The target is the UPF0102 protein IJ21_21350 from Paenibacillaceae.

Target sequence: MNNEYGRMPSALSRRHVTGRKGEQAALEHLERHGYTIIGRNWRCRSGELDLIATEGDRIVFVEVRSRRSVNRFGTPLESVDVRKQLQVRATAQVFLRARGLEHCKIRFDVIAVIIGPGGEIAELKHIEGAF

Starting nanobody, numbered sequentially along the chain: QLQLVETGGGLVKPGGSLRLSCVVSGFTSSLIPLAWVRQAPGKELEWVSDILWGTNSKWYADSVKGRFTISTDNAKNTLYLQMSSLKPEDTAVYYCARVRNVVRGDYDYWGQGTQVTVSS

This is the structural model for those sequences.
Amino acid sequence: MNNEYGRMPSALSRRHVTGRKGEQAALEHLERHGYTIIGRNWRCRSGELDLIATEGDRIVFVEVRSRRSVNRFGTPLESVDVRKQLQVRATAQVFLRARGLEHCKIRFDVIAVIIGPGGEIAELKHIEGAF
Amino acid sequence: QLQLVETGGGLVKPGGSLRLSCVVSGFTSSLIPLAWVRQAPGKELEWVSDILWGTNSKWYADSVKGRFTISTDNAKNTLYLQMSSLKPEDTAVYYCARVRNVVRGDYDYWGQGTQVTVSS
Repeated sequence: MNNEYGRMPSALSRRHVTGRKGEQAALEHLERHGYTIIGRNWRCRSGELDLIATEGDRIVFVEVRSRRSVNRFGTPLESVDVRKQLQVRATAQVFLRARGLEHCKIRFDVIAVIIGPGGEIAELKHIEGAF
Repeated sequence: QLQLVETGGGLVKPGGSLRLSCVVSGFTSSLIPLAWVRQAPGKELEWVSDILWGTNSKWYADSVKGRFTISTDNAKNTLYLQMSSLKPEDTAVYYCARVRNVVRGDYDYWGQGTQVTVSS
């Protein structure tokens, strides 16, 4: 299989069906919008990076948030609390150091995905530079 | 338009070394992943290595780690694969390709390939 170097160990937080659909939708969205995908579910002691992409000369770390439409109440889906933001930033720095990319421009995005009753993608919102 | 041209293939004895080159033209942006992918006779394509252009960010298949080194020379617009400790199972056509999605192994531009034969 020509995709093996991009596979992450799956021992932690195997995504329930909703999360897996959301990450796939986000990945497809990025591809359609000219991003190149260079990582998925990259993990270290500091945390996990959902999707890692490049756009031109910039590395973009994408936090993917998913929710079924019946669960729309509560905190806005695109909102990422400060503790999570700090965790993602710390994890991103570990990634950049591990790959020798500390000098690169970076950006942190959120892709919020609503999964409909039939499992379809009901809504996708891409917030560039969300934090 | 991006164009990729491989050279450097040939016949080599087991344990030998060979360096493949891929001349890249039509480049318009940085941080583009370029890969070496190979196909042995009667086998499926096998990813070998990739690198983000102009950086030291590199990946290798387990089967070639410690034996192969991927690199670039920006002045010559060239991607290299230095192969050492070659084995008969390394016999394949080696392709240079641009990676669109490293997770799925999607490549959107390919060279024509160069044959490497390791005779036992």

None of these binders was made or assayed; all structures and binding effects are predictions.

## Mutant 1: T55V

The predicted effect of T55V is to weaken binding greatly. In the starting design, T55 in CDR2 rests against target L101, whereas the mutant cannot be placed reliably on the target. Valine is about the size of threonine but has a methyl in place of the hydroxyl, which suggests that polarity matters here. The starting sequence remains the working design.

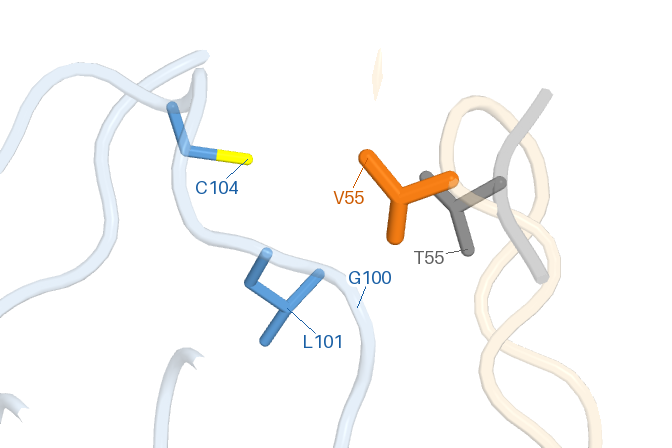
T55V near target L101 and C104, with the old side chain gray, the new one orange and target residues blue. Only one of the repeated predictions is pictured each time, with dashes for its possible hydrogen bonds; only those that persist from model to model count as bonds in the text.

## Mutant 2: V103E/R104E

V103E/R104E is expected to render the binder far less potent at binding. In CDR3, V103 lies against target G39 and R40, and R104 forms a salt bridge with target E31. The mutant has no dependable binding mode. Turning that attraction into repulsion is a plausible cause, though putting a charge at 103 may also contribute. Neither edit is kept.

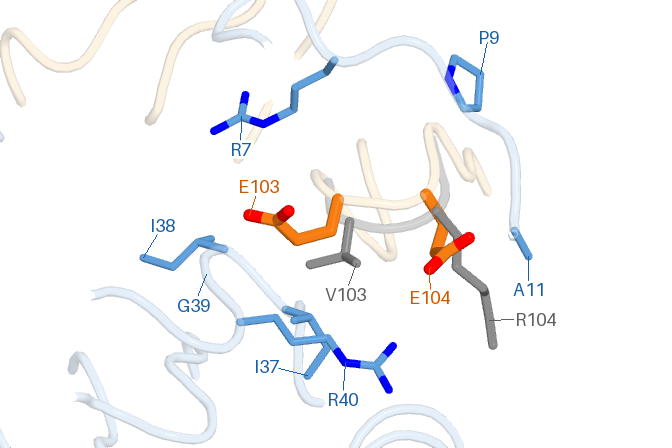
V103E/R104E with target I37, I38, G39 and R40.

## Mutant 3: R100S/V103S

For R100S/V103S, the prediction is a large loss of affinity. R100 in CDR3 pairs its backbone with that of target I37, while V103 packs farther along the same strand. Serine could make that backbone bond too, yet no clear complex emerges. The smaller side chains may provide too little packing or loop support, and both edits are dropped.

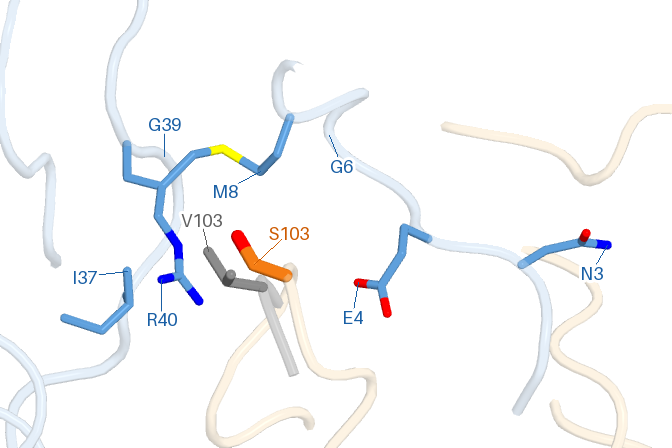
V103S beside target I37, G39 and R40.

## Mutant 4: S30D/K58A

Carrying S30D/K58A, the binder is predicted to attach more firmly. S30 in CDR1 only grazes target G56 and D57, whereas D30 settles against G56. In CDR2, A58 retains the hydrogen bond that K58 makes to target R99, since that bond uses the backbone.

The binder also shifts: its W59 gains contact with target R7, while its W47 and V102 lose contact with target N2 and Y5, respectively. The gain cannot be assigned to either edit alone, and both enter the working design.

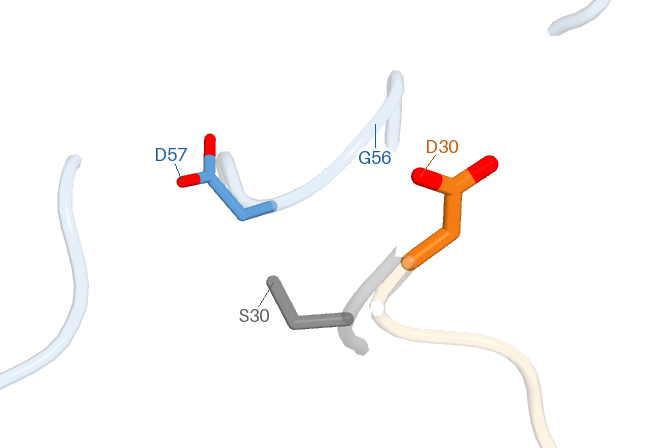
S30D beside target G56 and D57.

## Mutant 5: T55R

With T55R, the modelled interface is worse than that of the working design. Arginine keeps threonine's contact with target L101 and also reaches C104, while binder V102 trades target R7 for Y5. An added contact need not help, perhaps because confining a long, charged side chain beside nonpolar residues is costly. T55 stays.

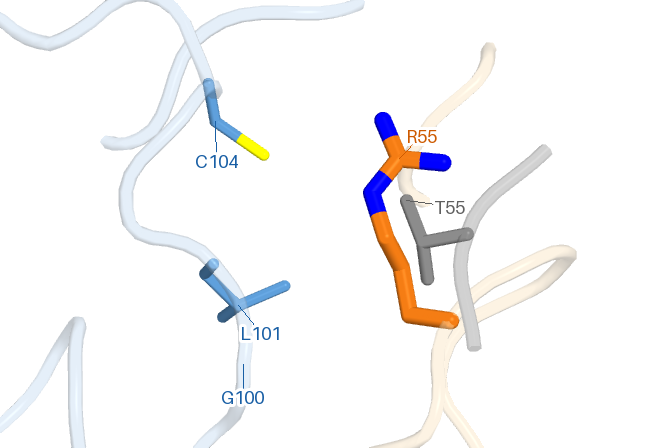
T55R near target G100, L101 and C104.

## Mutant 6: R100K/R104P

R100K/R104P sharply weakens predicted binding, leaving the binder's position uncertain. Lysine preserves the charge at 100 and could in principle keep the backbone bond to target I37. Proline, however, cannot replace the salt bridge from R104 to target E31, and it restricts the shape of CDR3. It is the likelier culprit, although the edits are not tested separately. Both are discarded.

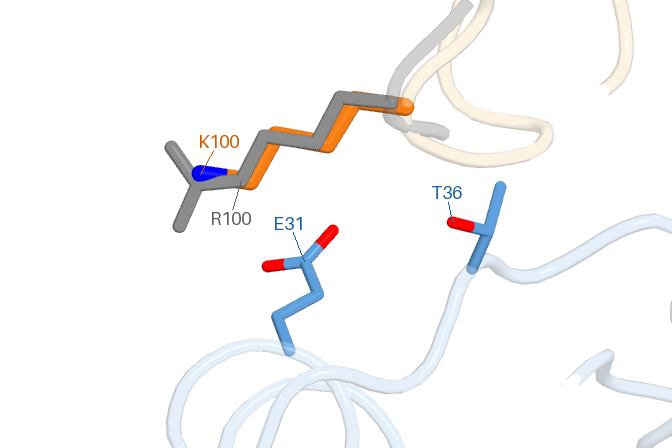
R100K near target E31 and T36.

## Mutant 7: L31T/N101L

L31T/N101L makes for a much weaker binder in the calculation, with no convincing docked arrangement. In the working design, L31 in CDR1 nestles against target T54, D57 and R58 and makes backbone hydrogen bonds to T54 and G56. N101 in CDR3 hydrogen-bonds to target E31 and touches I37. Threonine offers less nonpolar surface at 31, and leucine lacks the amide at 101, so either could be responsible. The working design is unchanged.

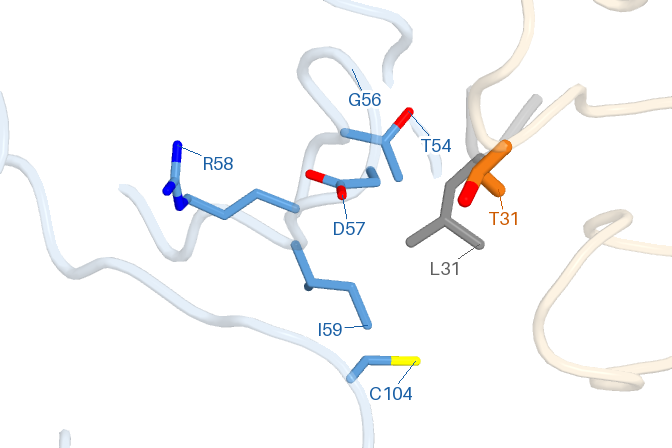
L31T, overlaid on the earlier design's pose, near target T54, G56, D57 and R58.

## Mutant 8: L31H/S57T

The computed outcome for L31H/S57T is a steep drop in affinity. Histidine puts a polar ring where L31 fits against target T54, D57 and R58. Threonine adds a methyl branch where S57, in CDR2, meets target L101. Either could spoil a close fit, but there is no trustworthy model of the complex to show how. The pair is set aside.

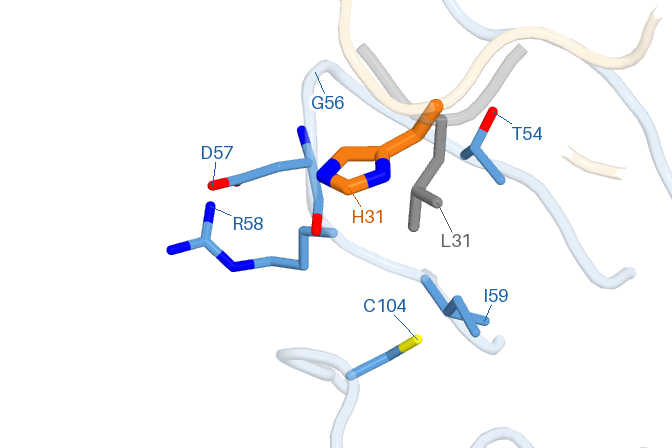
L31H, overlaid on the earlier design's pose, near target T54, D57, R58 and C104.

## Mutant 9: L31H/R104F

With L31H/R104F, the binder is expected to hold the target far less firmly. The edits replace both the leucine that lies against target T54, D57 and R58 and the arginine that pairs with target E31. No well-defined complex results. Phenylalanine cannot form a salt bridge, which fits a need for positive charge at 104, but the histidine may share the blame. Neither edit is retained.

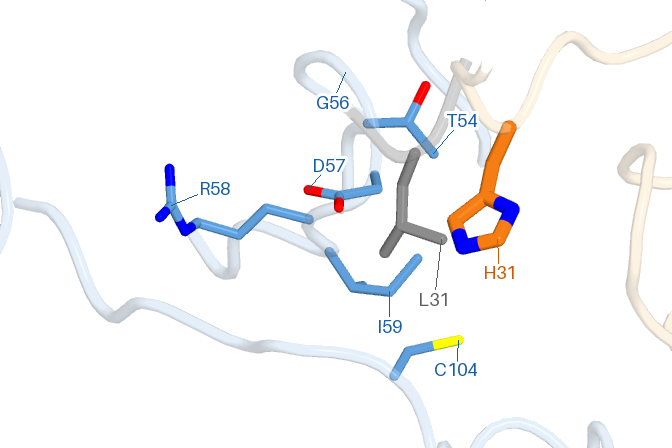
L31H among target T54, G56, D57 and R58.

## Mutant 10: V99L/N101V

V99L/N101V gives a predicted interface far worse than the working design's, with no settled orientation. V99 in CDR3 only brushes target T36, so its contacts say little about a larger residue there. Valine at 101, like leucine before it, has no side-chain hydrogen bond to offer target E31. This hints that the amide matters, though each mutant carries a second edit. V99 and N101 remain.

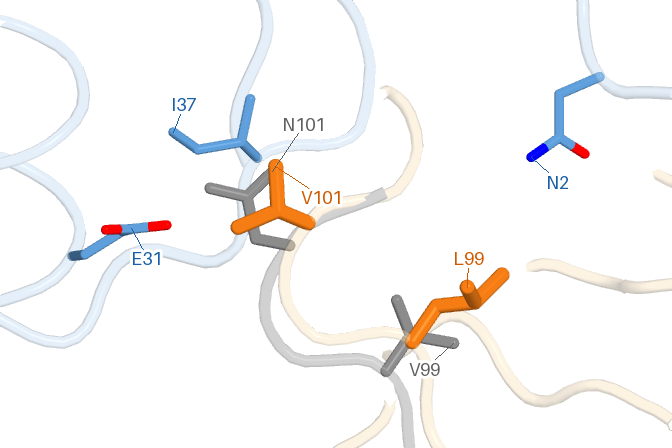
V99L/N101V with target E31 and I37.

## Mutant 11: D50Q

What D50Q does to modelled binding is weaken it. In the working design, D50 in CDR2 lies against target R7 and forms a salt bridge with it. Neutral glutamine makes no lasting target contact, the binder moves, and its W59 and V102 lose R7 as well. The charge pair may hold that arginine in place for neighboring contacts. D50 is kept.

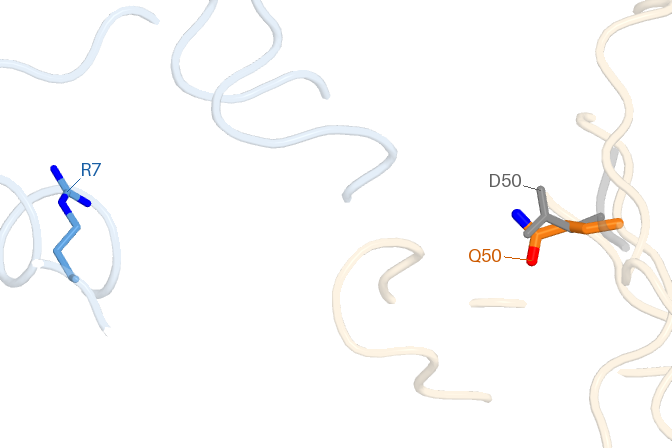
D50Q and target R7.

## Mutant 12: D50E

D50E is predicted to leave the binder less potent at binding. Glutamate keeps the negative charge, yet it loses the salt bridge to target R7 and finds no stable partner. The binder repositions, bringing framework W47 against target Y5. Both glutamate and glutamine are one methylene longer than aspartate, so charge alone seems insufficient without the matching length. The edit is not carried forward.

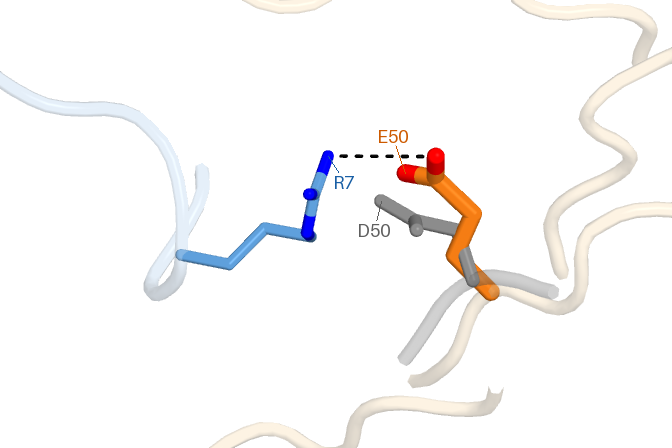
D50E and target R7.

## Mutant 13: D30L/S57R

For D30L/S57R, the calculation points to a major loss of affinity and leaves the binding mode unresolved. Leucine puts a greasy group where D30 meets target G56. Arginine adds bulk where S57 touches target L101, and positive charge near target R99. Crowding or repulsion at 57 is plausible, but cannot be separated from the change at 30. Both edits are dropped.

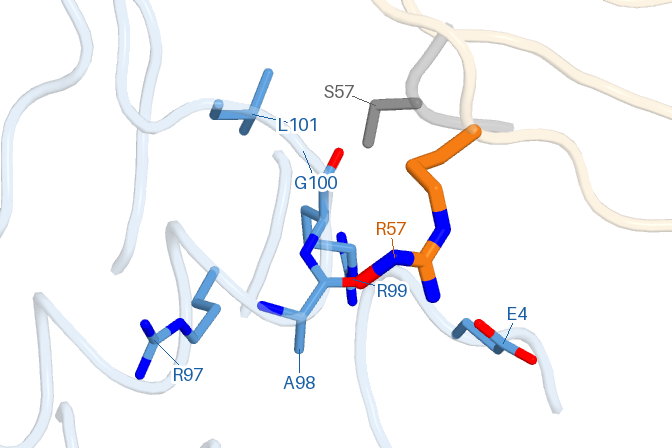
S57R near target R97, R99 and L101.

## Mutant 14: S57Q

Carrying S57Q, the binder is expected to attach much less firmly. Serine fits against target L101, while the glutamine mutant cannot be docked with any certainty. This single edit shows that position 57 is sensitive in its own right. Threonine, arginine and glutamine are all larger than serine, so limited room is a reasonable inference. S57 stays.

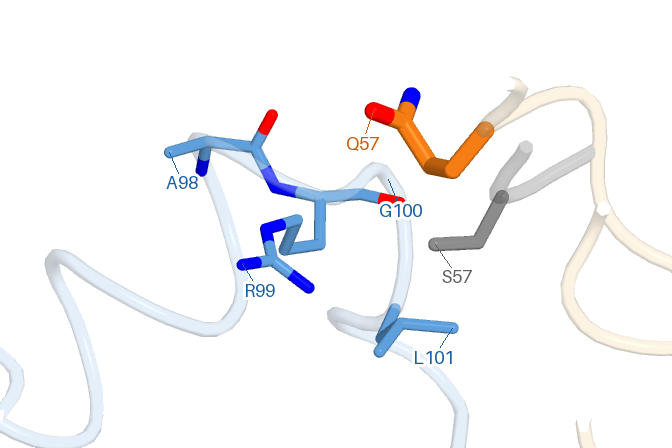
S57Q beside target A98, R99, G100 and L101.

## Mutant 15: D30H/D50Q

The interface computed for D30H/D50Q is far poorer than the working design's, and its geometry is unclear. Histidine replaces the aspartate against target G56, and glutamine removes the charge that pairs with target R7. D50Q alone is less damaging, which suggests that D30H adds a penalty in this combination. Both aspartates are retained.

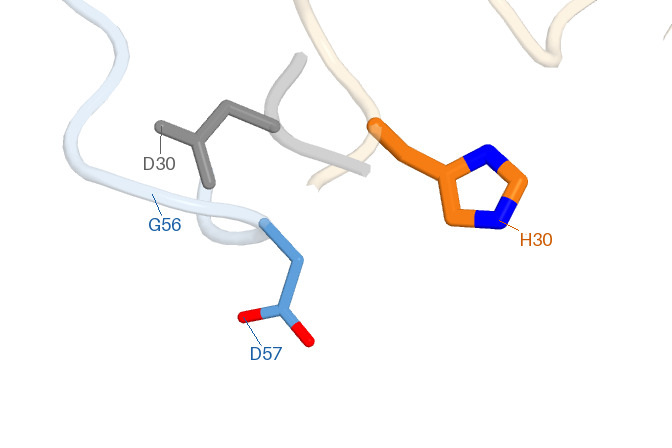
D30H, overlaid on the earlier design's pose, beside target G56 and D57.

## Mutant 16: L34I/W59Y

L34I/W59Y strengthens predicted binding. Position 34 in CDR1 has no persistent target contact with either side chain. In CDR2, W59 lies against target Y5, R7 and R99, whereas Y59 meets R14 and R99 in a shifted complex. A smaller aromatic ring with a hydroxyl may suit these arginines, although I34 could help indirectly through the binder's own packing. Both edits join the working design.

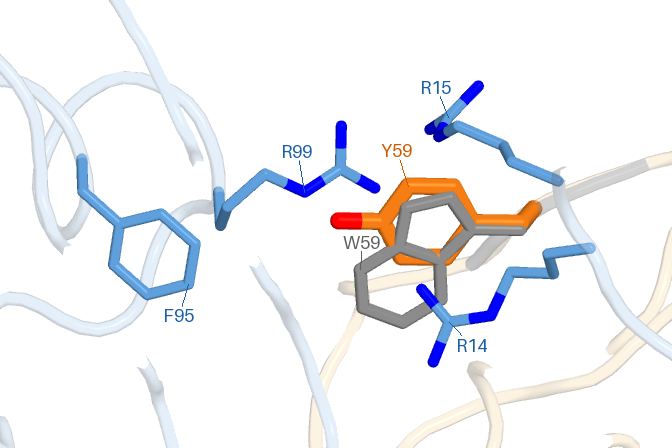
W59Y, with the old binder overlaid on the new pose, near target R14, F95 and R99.

## Mutant 17: D106F

D106F is predicted to render the binder more potent at binding. D106 in CDR3 sits close to target E31, placing two negative charges together. F106 makes no consistent target contact, so relief of repulsion is a likelier explanation than new packing. The binder shifts and its L52 loses contact with target I38. The edit is kept.

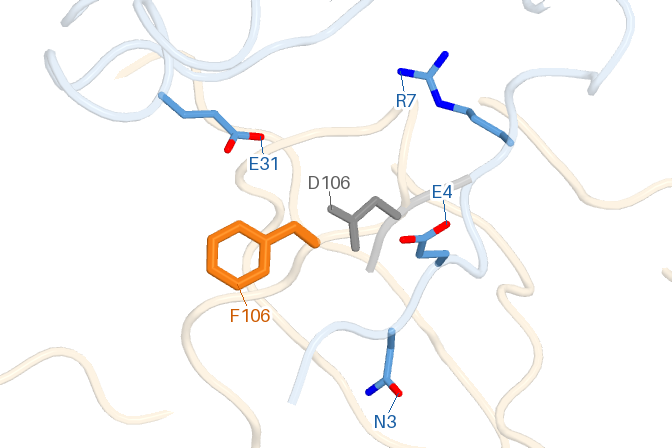
D106F with target N3, E4, R7 and E31.

## The final design and what the target wants

The best design of the series carries S30D/L34I/K58A/W59Y/D106F. It ranks far above the start in predicted binding, and its interface is modelled with confidence.

Final sequence: QLQLVETGGGLVKPGGSLRLSCVVSGFTSDLIPIAWVRQAPGKELEWVSDILWGTNSAYYADSVKGRFTISTDNAKNTLYLQMSSLKPEDTAVYYCARVRNVVRGFYDYWGQGTQVTVSS

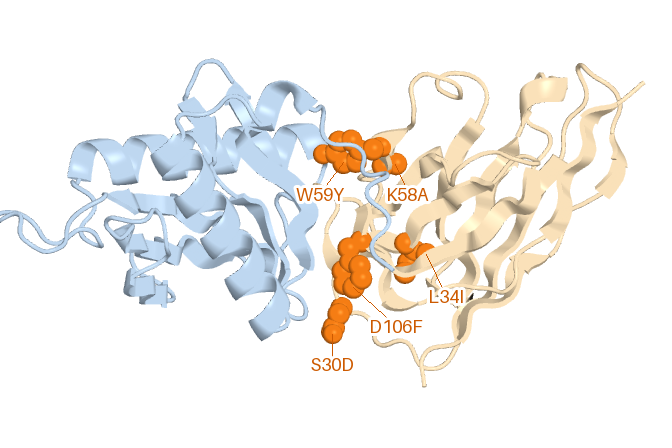
The final complex, with the target pale blue, the binder pale orange and side chains that differ from the start as orange spheres.

The predictions favor a CDR3 that pairs its backbone with target I37 through R100 and V102, with valines at 102 and 103 covering that strand. Target E31 appears best served by an amide at binder position 101, a positive charge at 104 and no acid at 106. In CDR1, they favor aspartate at 30 against target G56 and leucine at 31 against target T54, D57, R58 and C104. Most of these preferences rest on paired edits.

In CDR2, single edits support a short acid at 50 for target R7, and threonine at 55 and a small serine at 57 beside target L101. Alanine suffices at 58, where the backbone makes the bond, and tyrosine at 59 ends up against target R7 and R99, hydrogen-bonding to the latter. The changes to avoid, on these predictions, are longer side chains at 50 or 57, valine or arginine at 55, polar replacements at 31, and loss of the groups that engage target E31.